# Nanobody designs against a bacterial Rieske domain-containing protein

The target is a bacterial Rieske domain-containing protein: MNEYPRRDFLKLTSQALLAASGFLGLGGLLHYLNFSTQPQPQTRFDLGPAADFPVGSRTLLPDVPALLVHGESGFSALSLVCPHLGCTIEHSSGDGLTCPCHGSSFDADGMVQRGPAKQSLRSLRVEVTGDDQLHLFLS

The starting nanobody, numbered sequentially along its chain, is: EVQLVESGGGLVQPGGSLTLSCAASGFTVSKYPMAWYRQAPGKKRELVAFINSSGITNYMDSVKGRFTISRDNAKNSVYLQMNSLRAEDTAVYYCAANRRGTPSQSWGQGTLVTVSS

Structure prediction before any mutation:
């Protein structure tokens, strides 16, 4: 009398469970490694032709995040990362800016008006190229 | 020769509506950003609304939701629909084309809008 069928069944099911566990573990590892290779954050933003932003315009750039300003003396930009705890300012209210997290407020030039933030919004560098294109730099 | 001619201004009561028109000649409005500016007595000229060459629009905060800029390429014209008018909207309204070169903008002569009871 051979006991092969019962013992072979237990071996087969055990090997199948180990293979399934290994496959799931490998799948998880590959997913984690693929997630870790995501592109680095942008430090330069190409905004297109300067003519698209007329004098007097104030344009929200949510991907930076920044506020692009075409004032009378040229282009400038303000970071919309609140200096208190790093919340994103997503809306302008009139000419002013209010952080949604704790209510810090800033004037039209990003100068702090009311805390809890103690610092003004950071100015970002904007350049107009010889081809009349705008470049915005985070750093 | 480039010309921009604004029309449609007038006297209107608060809460009323007006449509401003800007007829362009000498260039194609669809190829350039077009804008409406306004200047109230004793104040600096300010940007009200613009439409870029791709048709994307932008508005100053105080008119957002009340004003609409549009263009009609067949008539080579730009419009500003103004609804829910307020006394603070009283100004001379100017159409501008933001073209390359020096100067970078071409202007019309303006149309007066008065919002008063």
């Amino acid at each position: 009398m051979n006991e092969y069928p019962r013992r072979d069944f237990l071996k087969l099911t055990s090997q199948a469970l180990l293979a399934a566990s290994g496959f799931l573990g490998l799948g998880g590892l590959l997913h984690y490694l693929n997630f870790s290779t995501q592109p680095q954050p942008q430090t330069r933003f190409d905004l297109g032709p300067a003519a698209d932003f007329p004098v007097g315009s104030r344009t929200l750039l949510p991907d930076v995040p920044a506020l692009l300003v075409h004032g009378e003396s040229g282009f400038s930009a303000l970071s919309l990362v609140c200096p208190h705890l790093g919340c994103t300012i997503e809306h302008s209210s009139g000419d002013g800016l209010t952080c949604p997290c704790h209510g810090s407020s800033f004037d039209a030039d990003g100068m702090v008006q009311r805390g809890p933030a103690k610092q003004s919004l950071r100015s970002l560098r904007v350049e107009v190229t010889g081809d009349d294109q705008l470049h915005l730099f985070l750093s | 020769e480039v010309q921009l001619v604004e029309s449609g201004g007038g006297l209107v009561q608060p809460g009323g509506s007006l449509t401003l028109s800007c007829a362009a000649s000498g260039f194609t409005v669809s190829k350039y950003p077009m804008a409406w500016y306004r200047q109230a007595p004793g104040k600096k000229r300010e940007l009200v609304a613009f439409i870029n060459s791709s048709g994307i629009t932008n508005y100053m905060d105080s008119v957002k939701g009340r004003f609409t800029i549009s263009r009609d390429n067949a008539k080579n014209s730009v419009y500003l629909q103004m609804n829910s008018l307020r006394a603070e909207d009283t100004a001379v309204y100017y159409c501008a084309a933001n073209r390359r070169g020096t100067p970078s903008q071409s202007w019309g002569q303006g149309t007066l809008v008065t919002v008063s009871s």

All structures and effects on binding described here are computed predictions, not laboratory measurements.

## 1. What does N98Y do in the binder's CDR3?

The design ranks worse than the start, which remains the incumbent, the best design so far. Binder Asn98 lies against target Ala51 and hydrogen-bonds to its backbone. With tyrosine there, the nanobody has no reliable predicted placement, so the larger ring may be hard to accommodate in this setting.

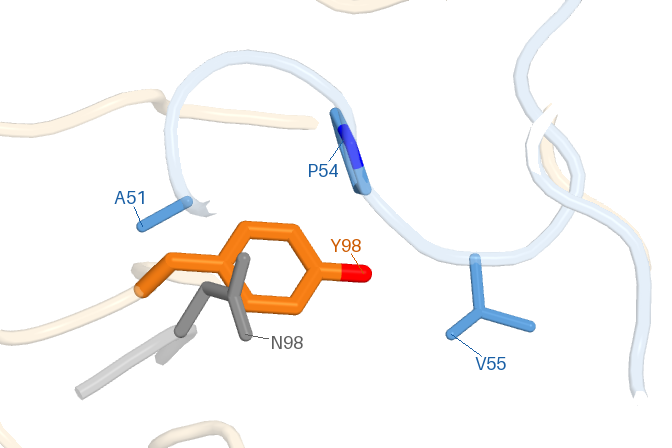
N98Y is shown near target Ala51, Pro54 and Val55, with the old side chain gray, the new one orange and target residues blue. The close-ups each come from a single predicted structure, whose polar contacts are dashed; the discussion ignores those that don't recur across predictions.

## 2. How does I56N in CDR2 fare?

It ranks about level with the incumbent and is not kept. Neither isoleucine nor asparagine makes a consistent contact with the target, which probably explains why trading a hydrophobic side chain for a polar one matters little.

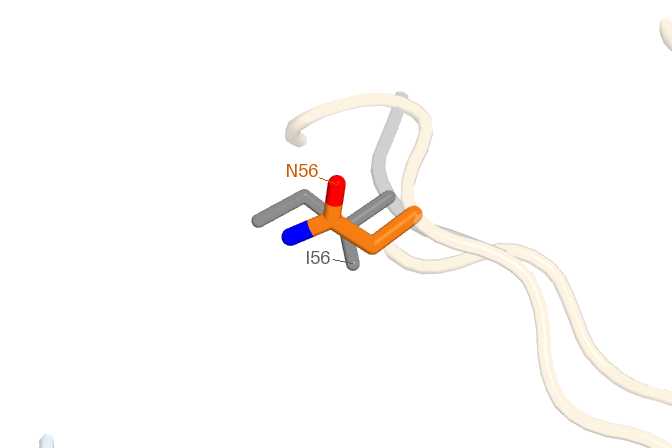
I56N is shown with no target residue near enough to draw.

## 3. What follows from P33A in CDR1?

This design ranks far higher and becomes the incumbent. Binder Pro33 rests on Ala51 and Asp52 in a short target helix, whereas alanine touches only Asp52. Elsewhere, binder Ala35 now meets target Pro54, and the backbone of binder Ser53 hydrogen-bonds to target Asp52. Removing the rigid proline ring plausibly lets the surrounding surface settle closer.

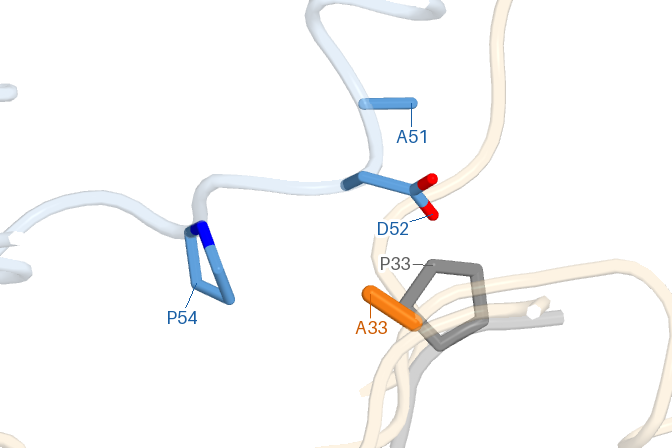
P33A appears beside target Ala51, Asp52 and Pro54.

## 4. What happens with F50T in CDR2?

The replacement ranks far worse and is dropped. Binder Phe50 covers Pro54 and Ser57 of the target, while the threonine design finds no dependable binding arrangement. Aromatic rings stack well on proline, and a short polar side chain probably cannot supply that broad surface.

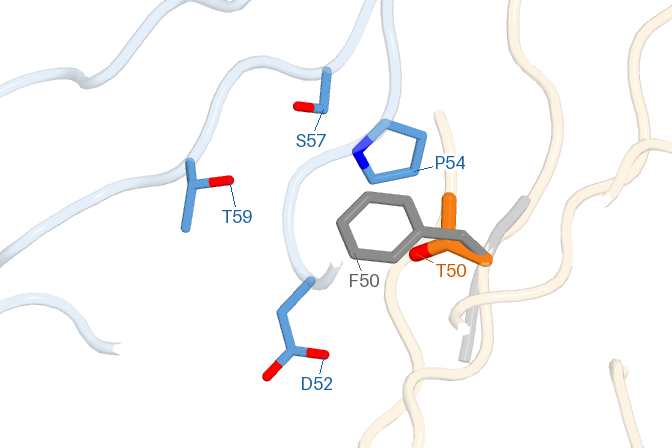
F50T is drawn with target Asp52, Pro54, Ser57 and Thr59.

## 5. Where does S53R in CDR2 rank?

It ranks lower, so serine stays. Binder Ser53 hydrogen-bonds to target Asp52 through both backbone and side chain. Arginine exchanges those bonds for a salt bridge to the same aspartate and contact with target Pro49. Close hydrogen bonding seems to suit this spot better than an opposite charge on a long, flexible arm.

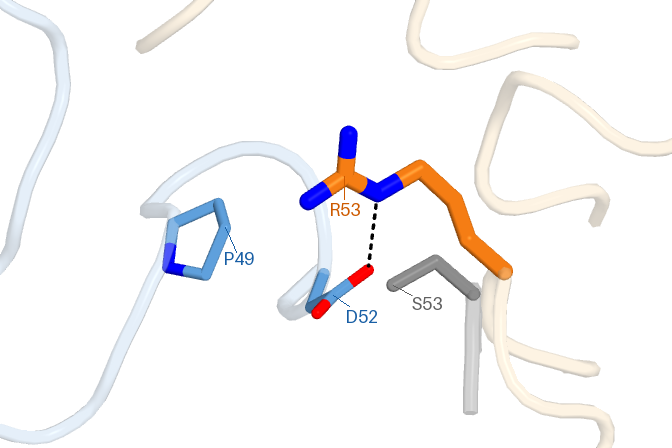
S53R is shown next to target Pro49 and Asp52.

## 6. What comes of A33L+Q105L?

The pair ranks far lower, and neither replacement is kept. In the incumbent, Ala33 sits against target Asp52, and Gln105 in CDR3 only grazes target Pro54 and Val55. The new design cannot be placed with confidence. Leucine at binder position 33 may crowd the target helix, though the two effects cannot be separated.

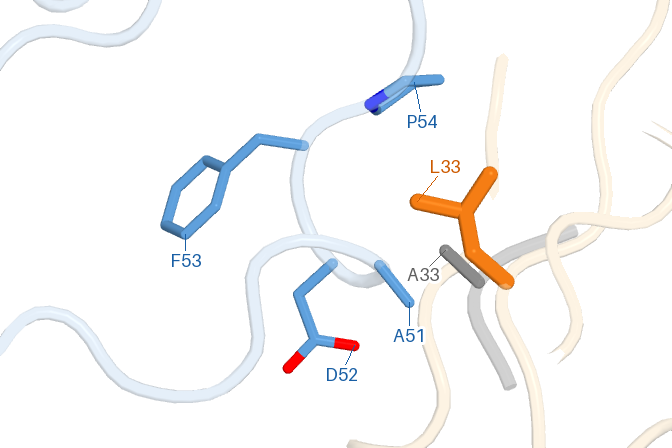
A33L appears with target Ala51, Asp52, Phe53 and Pro54.

## 7. How does S53H+P103D compare?

It ranks better, and both replacements are carried forward. Binder His53 preserves serine's hydrogen bonds to target Asp52 while also pressing against that residue and Pro49. Binder position 103 has no lasting target contact before or after, yet its CDR3 neighbors gain some: the Gly101 backbone bonds to target Asp132, and Thr102 meets target Val128. The histidine ring, a loop freed of its proline, or both could be responsible.

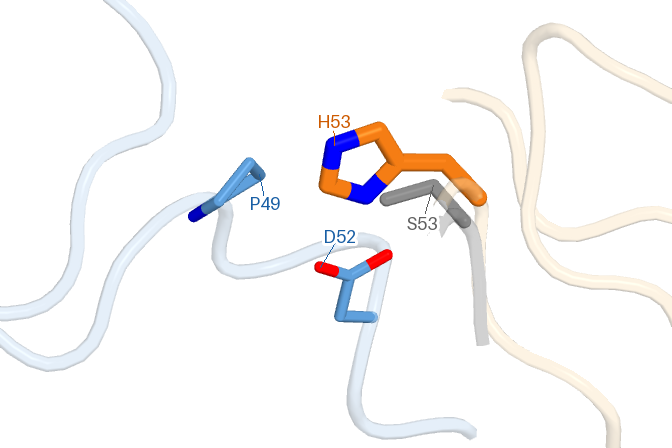
S53H is drawn beside target Pro49 and Asp52.

## 8. What is the effect of F50W+R99F?

The design ranks higher and takes over as incumbent. Binder Trp50 retains the aromatic contact with target Pro54 and Ser57, and its ring NH allows a hydrogen bond to the backbone of target Asp52. In CDR3, Arg99 brushes target Ala51 and Asp132, while Phe99 brushes only Ala51. Binder Asn98 also gains contact with target Pro54. This comparison alone cannot divide the credit.

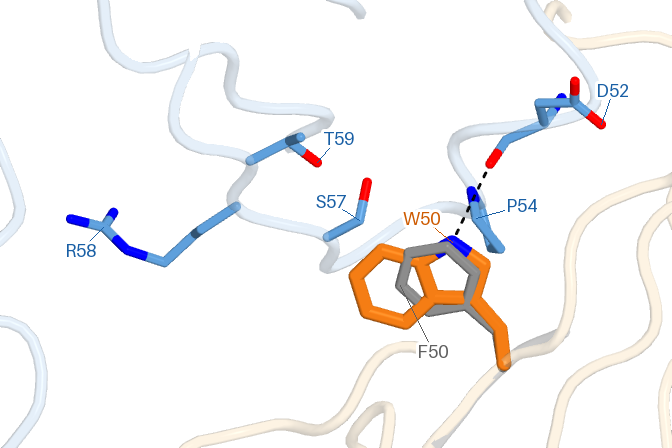
F50W is shown among target Asp52, Pro54, Ser57, Arg58 and Thr59.

## 9. How does A33H+W50V turn out?

It ranks far worse, leaving the incumbent in place. Binder Ala33 lightly touches target Ala51 and Asp52, and Trp50 engages target Asp52, Pro54 and Ser57. No trustworthy complex emerges once both are replaced. Added bulk beside the helix and loss of the aromatic ring are each plausible causes.

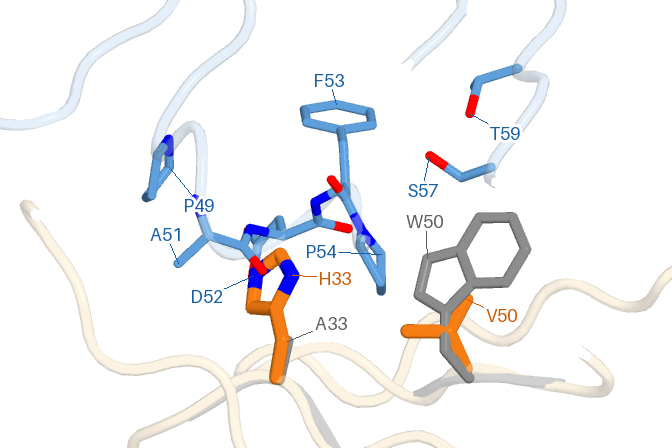
A33H+W50V is overlaid on the incumbent's pose, with target Pro49, Ala51, Asp52, Phe53, Pro54, Ser57 and Thr59.

## 10. What does H53R+G101L do?

This pair ranks far lower and is discarded. Binder Arg53 still reaches target Pro49, but a salt bridge displaces histidine's hydrogen bonds and packing with target Asp52. The incumbent's Gly101 backbone bonds to target His70 and Asp132, whereas leucine holds no stable contact, perhaps because the loop needs glycine's flexibility.

Binder Trp50 also loses its bond to target Asp52, and Asn98 leaves target Pro54. A new contact between binder Gln105 and target Val55 apparently does not compensate.

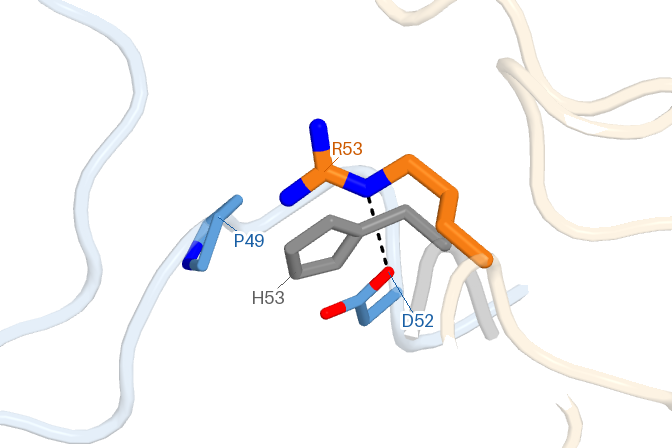
H53R appears alongside target Pro49 and Asp52.

## 11. How does N98Y fare on the present incumbent?

It ranks about the same, and asparagine is retained. Both binder residues lie against target Ala51 and Pro54, but tyrosine hydrogen-bonds to the target backbone at Val55 instead of Ala51. Binder Tyr37 meanwhile stops packing against Val55, so gains and losses may cancel. The same replacement ranks worse in the starting design, showing that its effect depends on the surrounding sequence.

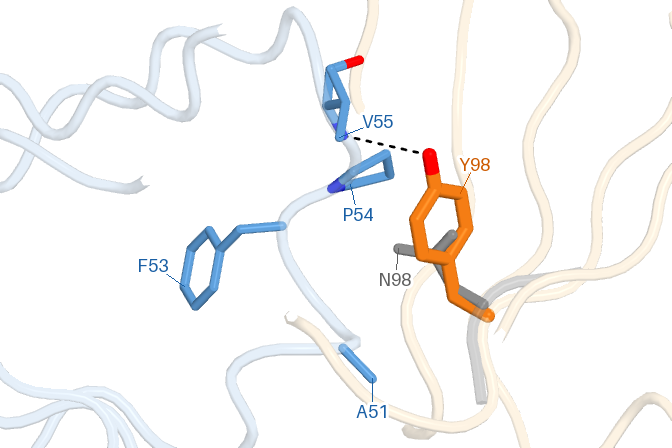
N98Y is drawn with target Ala51, Phe53, Pro54 and Val55.

## 12. What happens with H53Q?

Glutamine ranks worse, so histidine stays. Binder Gln53 keeps the hydrogen bonds and packing with target Asp52 but loses target Pro49. Since arginine reaches Pro49 without those bonds and also ranks lower, the position appears to need both features together.

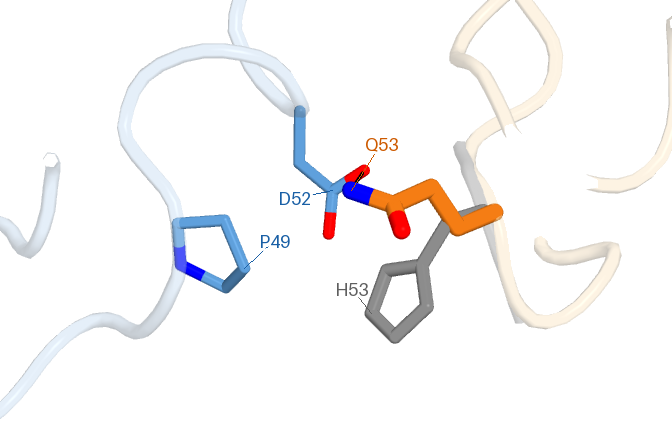
H53Q is shown near target Pro49 and Asp52.

## 13. Where does W50F+T102D rank?

The ranking is essentially unchanged, and the incumbent stands. Binder Phe50 still covers target Pro54 and Ser57 but cannot hydrogen-bond to Asp52. Binder Asp102 gives up threonine's faint contacts with target Val128 and Asp132. Elsewhere, binder Arg100 gains a salt bridge to target Asp132, while Asn98 no longer packs against target Ala51. These shifts may be minor or may offset one another.

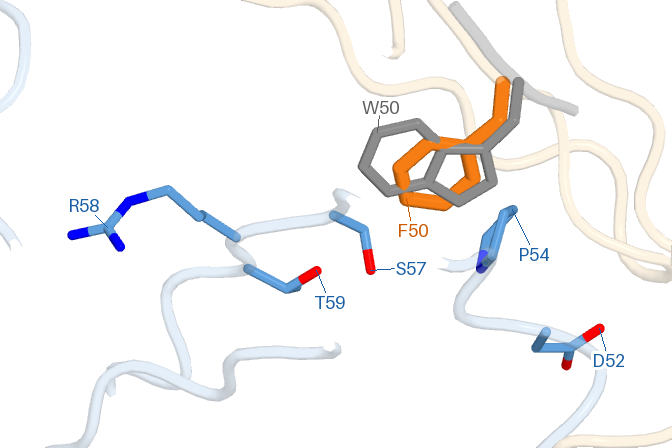
W50F appears with target Asp52, Pro54, Ser57, Arg58 and Thr59.

## 14. What follows from F99N in CDR3?

The design ranks lower, and Phe99 is kept. Either side chain only skims target Ala51, so the direct contacts do not explain the result. Neighboring binder Arg100 loses its packing against target Asp132, which suggests that phenylalanine may help position the loop.

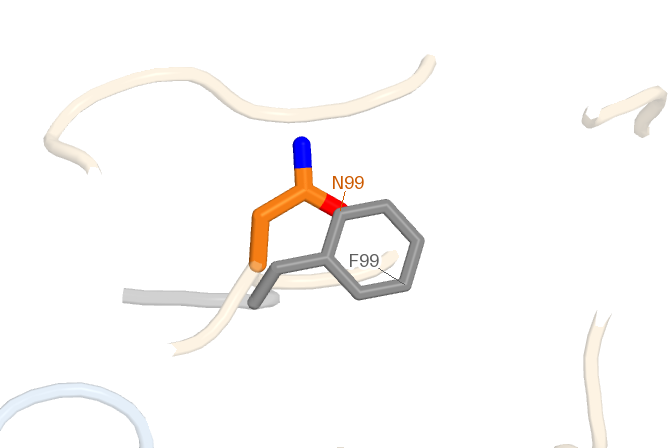
F99N is shown without target residues, none being close enough to draw.

## 15. How does T102I compare?

It ranks roughly even with the incumbent and is not adopted. Binder Thr102 makes only glancing contact with target Val128 and Asp132, and isoleucine makes none that persists. Extra hydrophobic surface seems to find no partner at this edge of the interface.

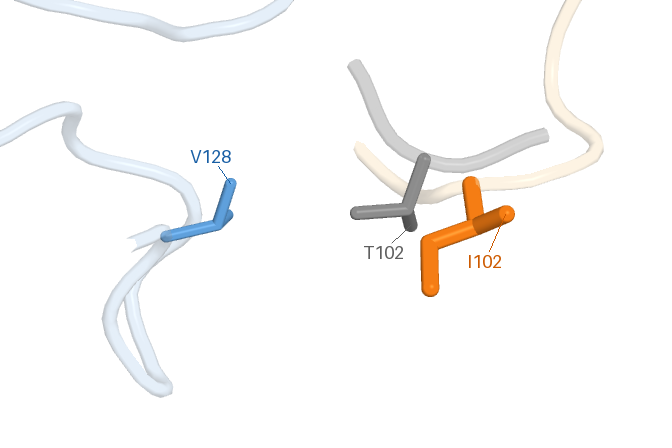
T102I is drawn near target Val128.

## 16. What comes of W50V+H53N?

Together they rank far worse and are set aside. Binder Val50 still touches target Pro54 but loses Ser57 and the backbone bond to Asp52. Binder Asn53 scarcely reaches target Asp52, giving up histidine's hydrogen bonds and its contact with Pro49. Binder Ala35 also parts from target Pro54. Shrinking both side chains probably loosens the whole patch, though neither can be singled out.

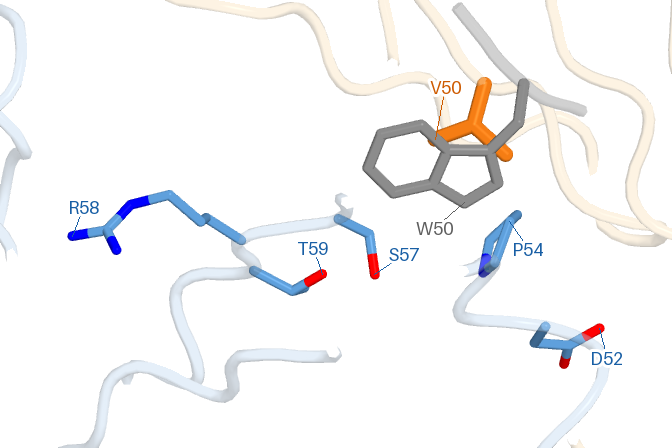
W50V is shown beside target Asp52, Pro54, Ser57, Arg58 and Thr59.

## 17. What is the effect of A33F+N98G?

The design ranks far lower, so the incumbent holds. Binder Ala33 sits lightly against target Ala51 and Asp52, while Asn98 bonds to the backbone of target Ala51 and contacts both it and Pro54. The new design's placement is too uncertain to describe. Phenylalanine may collide with the helix, and glycine removes the side chain that serves those Asn98 contacts.

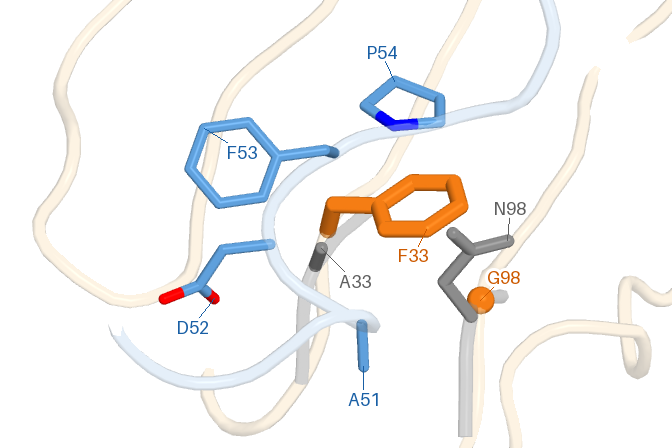
A33F+N98G appears with target Ala51, Asp52, Phe53 and Pro54.

## 18. What does W50F do alone?

It ranks about the same, and Trp50 remains. Phenylalanine preserves the contact with target Pro54 and Ser57 and loses the bond to Asp52, while binder Asp61 gains a hydrogen bond to the backbone of target Gly94. The aromatic surface therefore seems more important than tryptophan's hydrogen bond. This also points to R99F as the likelier source of the gain in design 8.

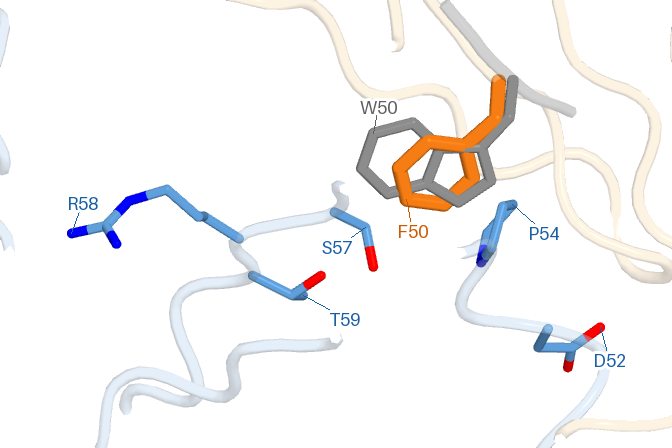
W50F is drawn among target Asp52, Pro54, Ser57, Arg58 and Thr59.

## Which design ranks best overall?

Design 8 finishes as the incumbent, carrying P33A+F50W+S53H+R99F+P103D. It ranks far better than the start, and its interface is predicted with confidence.

Its sequence is: EVQLVESGGGLVQPGGSLTLSCAASGFTVSKYAMAWYRQAPGKKRELVAWINHSGITNYMDSVKGRFTISRDNAKNSVYLQMNSLRAEDTAVYYCAANFRGTDSQSWGQGTLVTVSS

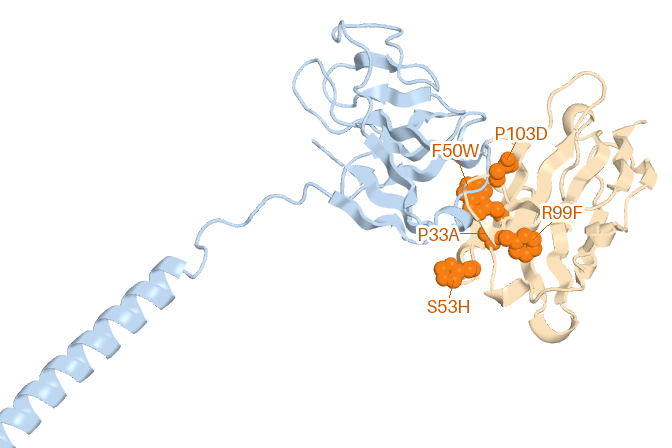
The whole final complex shows the target in pale blue and the binder in pale orange, with side chains that differ from the start as orange spheres.

## What does this target want from a binder?

The predictions favor a close fit along the target's stretch from Pro49 to Ser57. On the binder, that means a small alanine at position 33 beside the helix, and tryptophan or phenylalanine at 50 over target Pro54 and Ser57. At 53 they favor histidine, which combines hydrogen bonds to target Asp52 with packing against Pro49.

In CDR3, the favored design has Asn98 against target Ala51 and Pro54, Phe99 in what seems an indirect role, Arg100 reaching target Gly130 and Asp132, and Gly101 bonding to target His70 and Asp132. The framework adds modelled contacts that no replacement tests: Tyr37 with target Val55, Lys44 with target Glu72, Leu47 with target Pro54, Gly56 and Ser57, and Asp61 with target His91 and Gly94. Binder positions 56 and 102 tolerate the replacements tried.

The predictions disfavor proline at binder position 33, threonine at 50, arginine or glutamine at 53, and asparagine at 99, while tyrosine at 98 is neutral at best. Bulky residues at 33, valine at 50, asparagine at 53, glycine at 98 and leucine at 101 also look worth avoiding, although that evidence comes only from paired replacements.